User: A binder for the FeoA domain from Blautia has to cover a site where strand backbone and greasy side chains lie among charged ones, and every polar group it takes out of water needs a new partner. How do different side chains cope with that?

Target sequence: MHSLSKSSQGSTYTIKWMFGLPEVMKAMNDMDIHEGSTIRVLQKFHDSLIISSANRKIVLGNEVADRIQV

Starting minibinder, 88 residues: DHLESAENSIRKLKKAARALVELQKPGQEIIVAFMDMGKLYKVRGRLSVAPDSSPEALRAKKRELRRELYAQLDEVLEDMKRRRRAAQ

Structure prediction before any mutation:
């Protein structure tokens, strides 16, 4: 188990747990990023990554990804 | 300095967003989500073009989407700078 920010490009993960302030957690849930979601890491950059989840593509900053355990 | 690092962060996010725009299909949504100084920022756009549009129309709509996302990120950058100045 590791944070999403340490993930491998091209890999698929199921989110195991997440943490953060309630408003941040709500915003992530509204993007279909929650415990049990299946996500694929499409591309990694130095400070961010692109994921695919629920028919949407999302650029996540690493500080957000740090709060997501896979 | 801390304002320059905010500019660098937004420049890098623009690069990632541009790459993502090139991957989009008609009707797909883009979200860029990141944190700065405890605040979650989100910008979003959608590739609004008919599925049977010409390649030229698709390219034009992708340029419009990129410009829209960049404009939102520029607004976010100004907010980030304002918050960083207030924290000094």
């Amino acid at each position: 188990m590791h944070s999403l920010s340490k993930s491998s490009q091209g890999s698929t993960y199921t989110i195991k747990w997440m943490f953060g302030l309630p408003e941040v957690m709500k915003a992530m849930n509204d993007m279909d990023i929650h415990e049990g979601s299946t996500i694929r890491v499409l591309q990694k950059f130095h400070d961010s990554l692109i994921i695919s989840s629920a028919n949407r593509k999302i650029v996540l900053g690493n500080e957000v990804a740090d709060r997501i355990q896979v | 300095d801390h304002l320059e690092s905010a500019e660098n962060s937004i420049r890098k996010l623009k690069k990632a967003a541009r790459a993502l725009v090139e991957l989009q299909k008609p009707g797909q949504e883009i979200i860029v989500a990141f944190m700065d100084m405890g605040k979650l920022y989100k910008v979003r756009g959608r590739l609004s073009v008919a599925p049977d549009s010409s390649p030229e129309a698709l390219r034009a709509k992708k340029r419009e989407l990129r410009r829209e996302l960049y404009a939102q990120l520029d607004e976010v950058l100004e907010d980030m700078k304002r918050r960083r100045r207030a924290a000094q």

Advisor: Each design can be compared with the reference, meaning the best design up to that point. All structures and binding outcomes here are computed predictions, with no experimental measurement behind them. Replacements are always in the binder, and I mark the target's residues as such.

User: What happens with Ala16→Trp and Ile31→Tyr?

Advisor: Ala16, in the first helix, rests on target Phe45 and Val59. Ile31, in the first strand, lies against target Met31, Arg56 and Ile58. This design is predicted to bind worse. Tyr31 keeps those contacts, but Trp16 and nearby binder Leu20 both lose target Val59, so the added bulk may displace the helix.

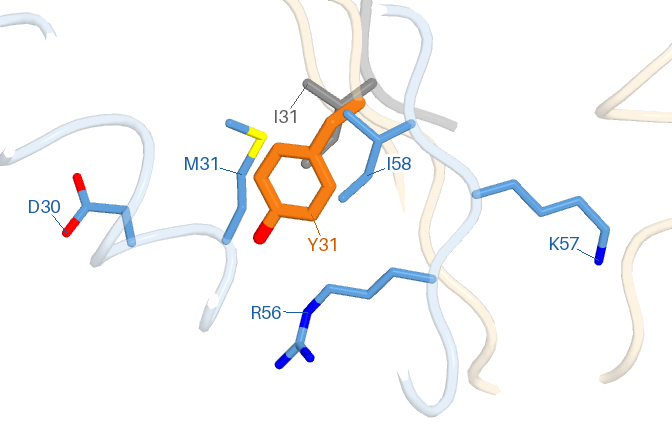
Ile31→Tyr beside target Met31, Arg56 and Ile58, with the old side chain gray, the new one orange and target residues blue. Each close-up shows one of several predicted models, with close polar atoms joined by dashes; the discussion ignores those that don't recur across predictions.

User: And Ala16→Tyr with Leu20→Trp?

Advisor: Leu20 sits one turn beyond Ala16, covering target Ile50, Lys57, Ile58 and Val59. Predicted binding is far worse, and no reliable bound arrangement emerges. Two large rings may not fit beneath the helix.

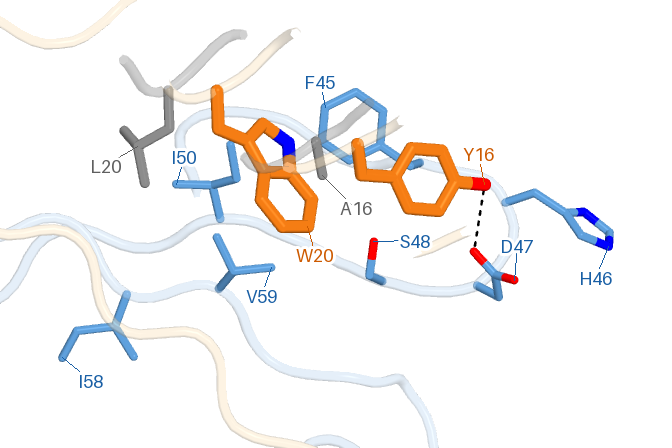
Ala16→Tyr and Leu20→Trp with target Phe45, Ile50 and Val59.

User: What about Val32→Ile and Ala33→Ser?

Advisor: In the first strand, Val32 touches target Val59, while Ala33 touches target Met31 and shares backbone hydrogen bonds with target Val59 and Gly61. The pair is predicted to bind far worse. The binder's placement becomes uncertain, perhaps because this closely paired stretch tolerates little extra bulk or polarity.

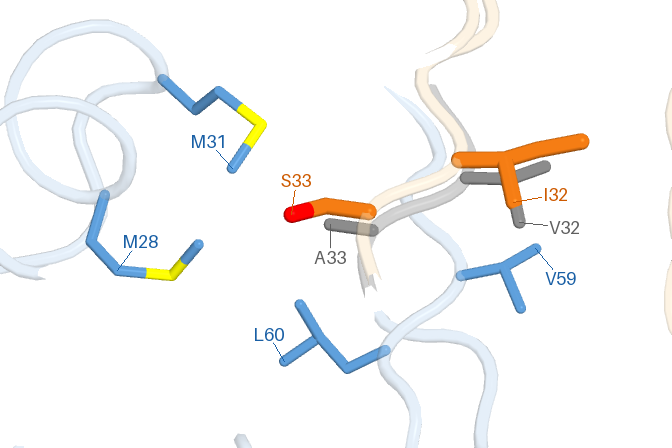
Val32→Ile and Ala33→Ser with target Met31, Val59 and Leu60.

User: How do Leu23→Asn and Gln24→Ala fare?

Advisor: Both old residues, where the first helix gives way to a loop, only graze target Lys57. The design is predicted to bind far better and becomes the reference. Asn23 still just grazes that lysine and Ala24 has no lasting contact, but binder Gly27 and Glu29 gain backbone hydrogen bonds to target Asn55. The loop may settle differently, extending the strand pairing.

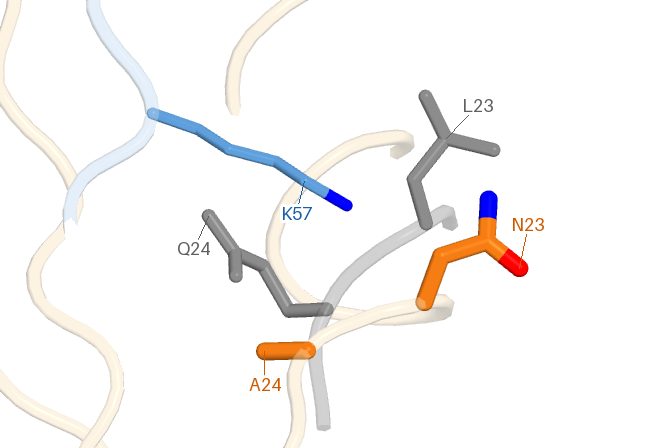
Leu23→Asn and Gln24→Ala near target Lys57.

User: What do Glu29→Thr and Ile30→Trp do?

Advisor: Glu29 pairs its backbone with target Asn55 and Lys57 and forms a salt bridge with target Arg56. Its strand neighbor Ile30 brushes target Lys57. Binding is predicted to be far worse, with no trustworthy complex to inspect. Either the lost charge or the large ring could be responsible.

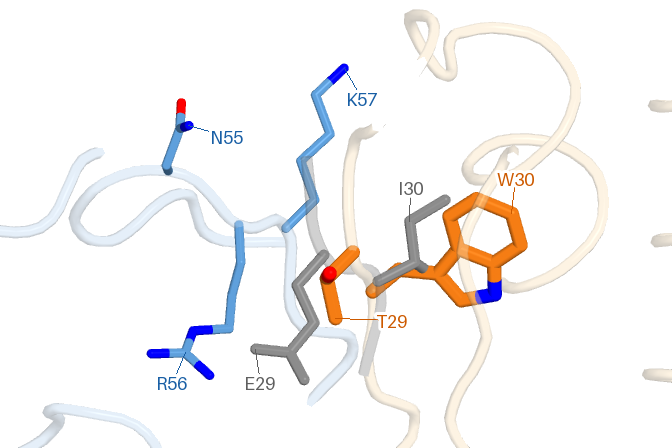
Glu29→Thr and Ile30→Trp with target Asn55, Arg56 and Lys57.

User: And Leu20→Ala with Lys42→Tyr?

Advisor: Leu20 now touches target Ile50 and Lys57, and Lys42, in the second strand, touches target Met31. This design is predicted to bind better, so both replacements carry forward. Ala20 keeps target Ile50, Tyr42 meets target Ala27, and binder Lys12 and Ala16 regain contacts the starting design has with target Asp47 and Phe45. A smaller residue may let the helix sit closer, though its effect is not isolated.

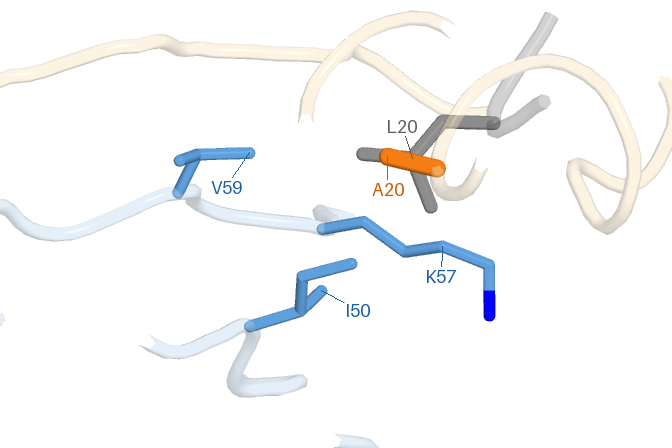
Leu20→Ala with target Ile50, Lys57 and Val59.

User: What about Ala16→Ile and Ala33→Ile?

Advisor: Ala16 faces target Phe45 and Val59, and Ala33 faces target Met31. The prediction is worse binding. The isoleucines additionally reach target Ile50 and Leu60 respectively, but binder Ala20 loses target Ile50 and binder Met35 loses target Val64. The branched side chains seem to gain contacts at their neighbors' expense.

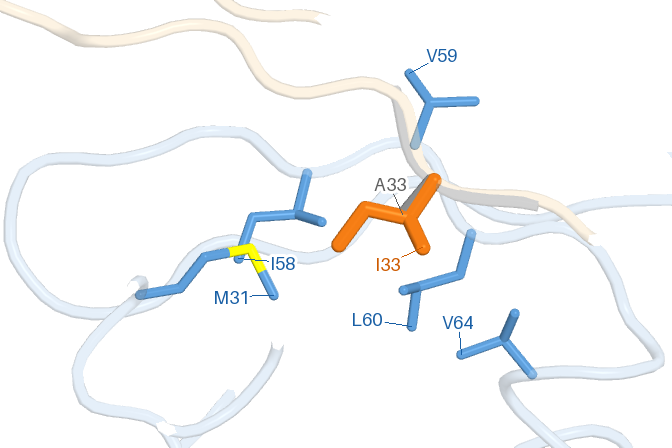
Ala33→Ile with target Met31, Leu60 and Val64.

User: How about Gln28→Asp and Pro55→Glu?

Advisor: Gln28, early in the first strand, lies against target Asn55 and Lys57, while Pro55 in the second helix has no stable contact. Predicted binding is about the same, and the reference stays. Asp28 forms a salt bridge with target Lys57, possibly offset by binder Gly27 losing its hydrogen bond. Glu55 stays clear of the target.

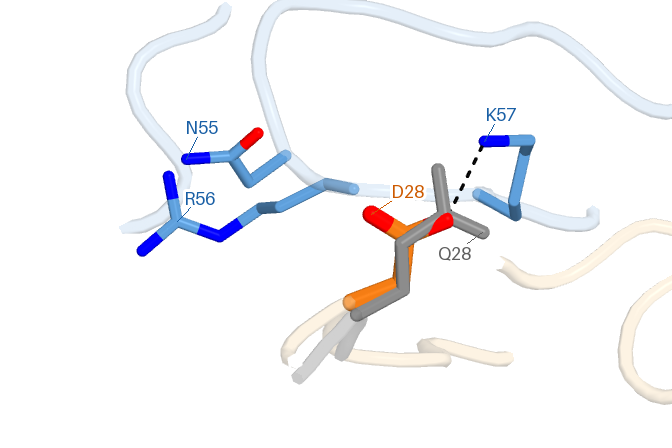
Gln28→Asp with target Asn55, Arg56 and Lys57.

User: What follows from Asn23→Leu and Tyr42→Val?

Advisor: Asn23 skims target Lys57, and Tyr42 rests on target Ala27. The result is predicted to bind better and becomes the reference. The restored Leu23 now settles against target Leu42 and Ile50, while Val42 makes no lasting contact. Covering that hydrophobic patch is a plausible reason, although valine's preference for strands could also help.

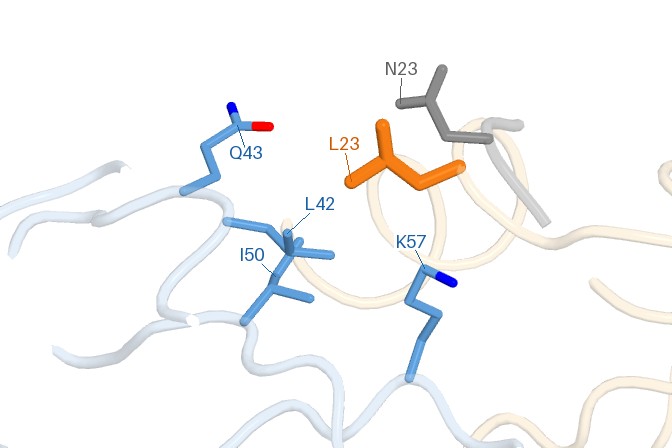
Asn23→Leu with target Leu42, Ile50 and Lys57.

User: And Ala20→Gly with Leu23→Phe?

Advisor: Both helix residues touch target Ile50, and Leu23 also touches target Leu42. Predicted binding hardly changes. Phe23 spreads farther, onto target Gln43 and Lys57, while Gly20 makes only faint contact. The ring may compensate for glycine's poorer packing and lower helix stability.

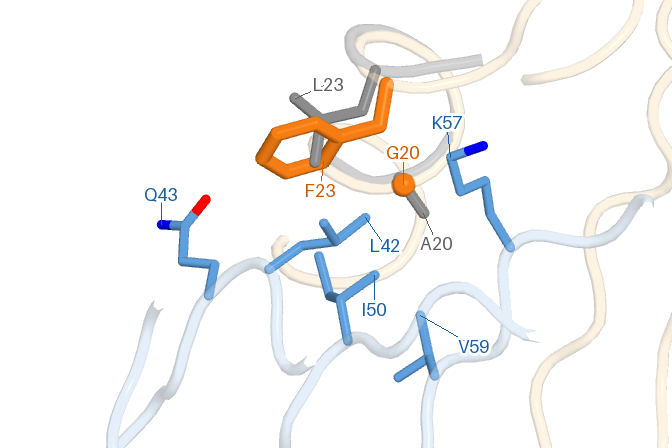
Ala20→Gly and Leu23→Phe with target Leu42, Gln43, Io50 and Lys57.

User: What about Ile30→Tyr and Phe34→Asp?

Advisor: Along the first strand, Ile30 leans on target Lys57, and Phe34 just reaches target Gly61 and Val64. This design is predicted to bind far worse. Tyr30 keeps the lysine contact and Asp34 meets target Gly61, but binder Leu23 leaves its hydrophobic patch. The old residues may support the binder's own fold, which these contacts cannot establish.

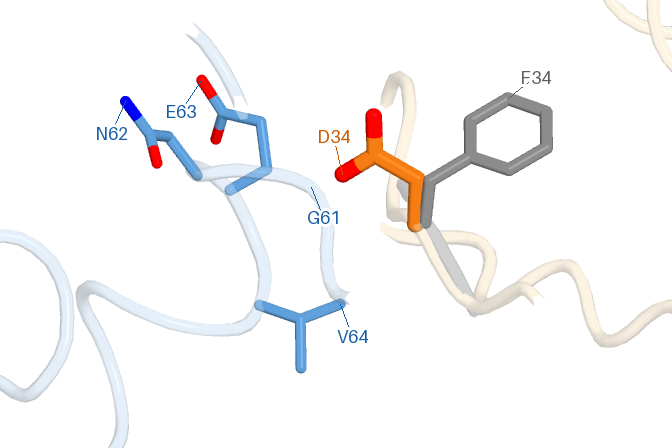
Phe34→Asp with target Gly61, Glu63 and Val64.

User: How do Glu29→Asp and Val32→Tyr compare?

Advisor: Glu29 holds the salt bridge to target Arg56, and Val32 sits on target Val59. Far worse binding is predicted. Asp29 still touches the arginine but loses the salt bridge and the backbone bond to target Asn55. Tyr32 stays on target Val59, which binder Ala16 loses. Aspartate may be too short, and tyrosine may crowd the helix.

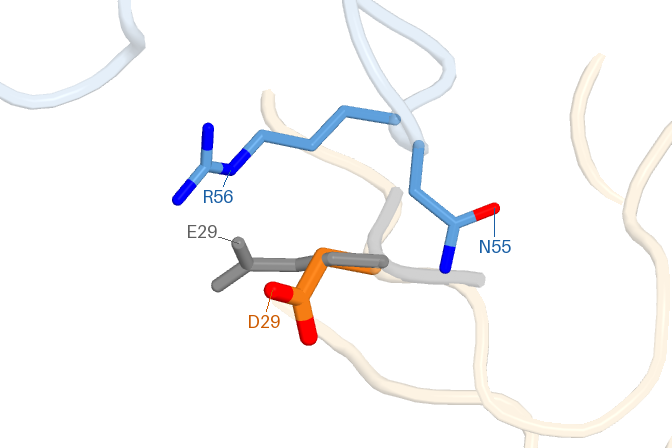
Glu29→Asp with target Asn55 and Arg56.

User: And Ala19→Val with Leu40→Gln?

Advisor: Ala19, in the first helix, lightly touches target Gln43, Phe45 and Ile50. Leu40, in the second strand, covers target Val24. The pair is predicted to bind worse. Val19 presses against target Phe45 and Ile50, and Gln40 hydrogen bonds to the backbone of target Glu23 and Val24. Those bonds may not repay the cost of taking an amide out of water.

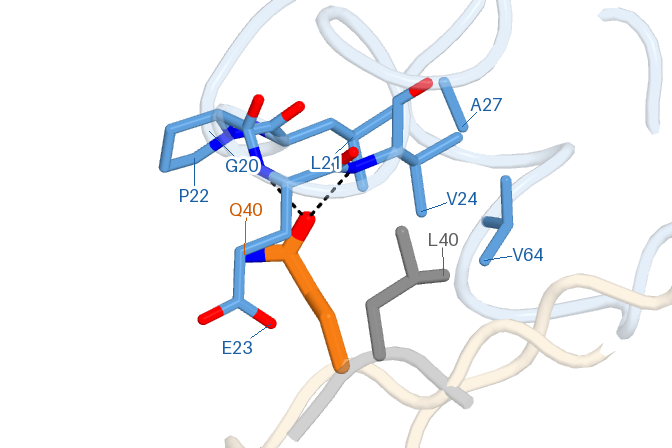
Leu40→Gln with target Leu21, Glu23 and Val24.

User: What happens with Ala16→Trp and Ile31→Met?

Advisor: Ala16 contacts target Phe45 and Val59, and Ile31 contacts target Met31, Arg56 and Ile58. Predicted binding is worse. All those contacts survive, and Trp16 adds a hydrogen bond to target Ser48, so the contacts do not explain the decline.

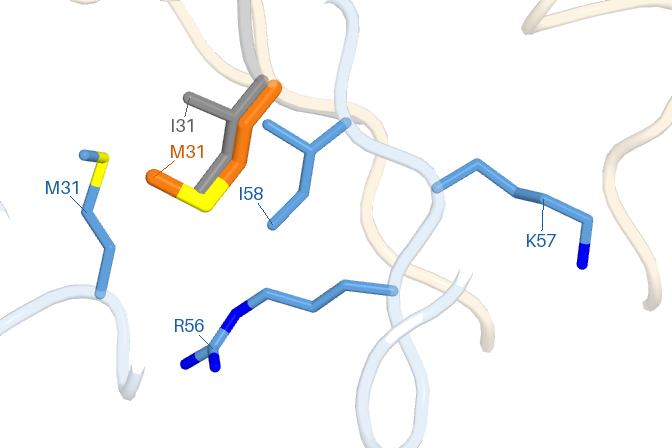
Ile31→Met with target Met31, Arg56 and Ile58.

User: What about Lys12→Arg and Glu29→Gln?

Advisor: Lys12, in the first helix, forms a salt bridge with target Asp47, as Glu29 does with target Arg56. The design is predicted to bind about equally well. Arg12 keeps its bridge, while Gln29 keeps the backbone pairing and hydrogen bonds to target Arg56. Given the threonine and aspartate designs, reach may matter more than charge at binder position 29.

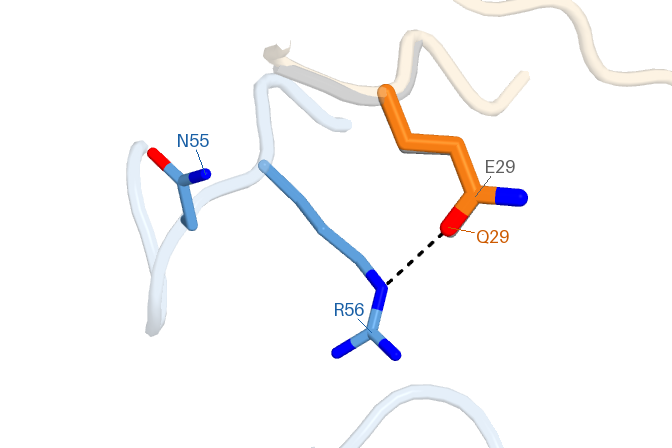
Glu29→Gln with target Asn55 and Arg56.

User: And Gln28→Glu with Pro51→Glu?

Advisor: Gln28 touches target Asn55 and hydrogen bonds to target Lys57, while Pro51 lies in a loop off the interface. Predicted binding stays level. Glu51 finds no partner, and Glu28 forms a salt bridge with the lysine, which near water may be worth little more than the hydrogen bond it replaces.

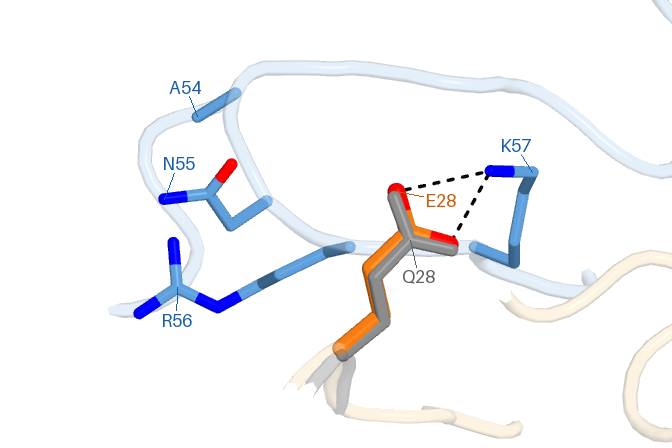
Gln28→Glu with target Asn55 and Lys57.

User: How do Lys12→Tyr and Leu40→Phe fare?

Advisor: Lys12 pairs with target Asp47, and Leu40 rests on target Val24. The prediction shows no clear change in binding. Tyr12 trades the salt bridge for contact with target His46, and Phe40 covers target Val24, Ala27 and Val64. Either the bridge matters little or the added packing offsets its loss.

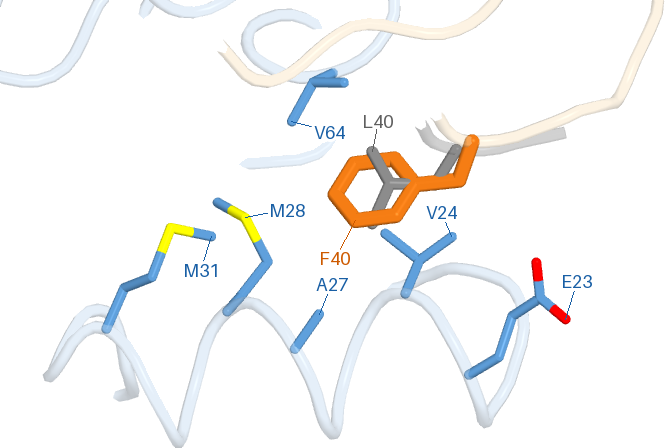
Leu40→Phe with target Val24, Ala27 and Val64.

User: What about Ala19→Val with Gln28→Glu?

Advisor: Ala19 brushes target Gln43, Phe45 and Ile50, and Gln28 hydrogen bonds to target Lys57. This design is predicted to bind much like the reference. Glu28 makes its salt bridge, and Val19 meets target Phe45 and Ile50 as binder Leu23 loses the latter. Valine's being tolerated here suggests that Gln40 is the liability in the earlier pairing.

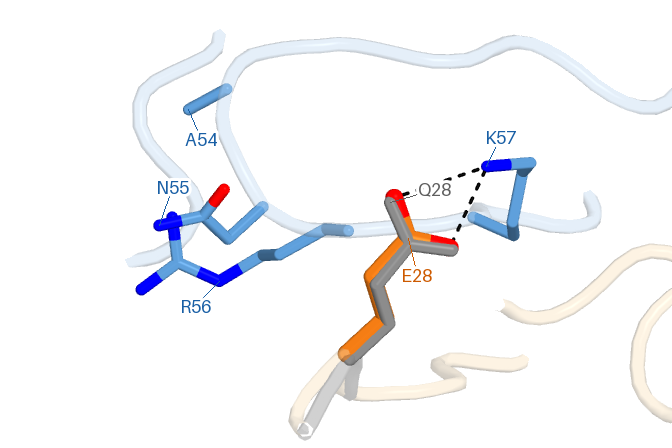
Gln28→Glu with target Asn55, Arg56 and Lys57.

User: Which design is best overall, and what does this target want?

Advisor: The best carries Leu20→Ala, Gln24→Ala and Lys42→Val, with Leu23 restored, and is predicted to bind far better than the start.

Final sequence: DHLESAENSIRKLKKAARAAVELAKPGQEIIVAFMDMGKLYVVRGRLSVAPDSSPEALRAKKRELRRELYAQLDEVLEDMKRRRRAAQ

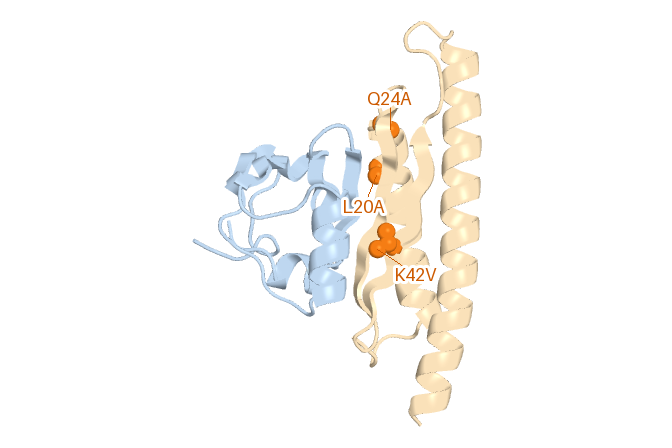
The final complex, with the target pale blue, the binder pale orange and side chains that differ from the start as orange spheres.

The predictions favor a binder strand whose positions 29, 31 and 33 pair with the target backbone from Asn55 to Gly61. On that strand they favor a long polar residue at 29 to reach target Arg56, isoleucine at 31 and alanine at 33 against target Met31, and valine at 32 on target Val59.

Around the strand, they favor small residues at binder positions 16 and 20, with leucine or phenylalanine at 23 over target Leu42 and Ile50, and at 40 over target Val24. Binder positions 12 and 28 are more permissive, and an added salt bridge to target Lys57 brings no clear predicted gain.

Because the replacements come in pairs, individual blame remains an inference. Still, the predictions argue against bulk at binder position 16, larger residues at 30, 32 or 33, a shorter one at 29, aspartate at 34 and glutamine at 40.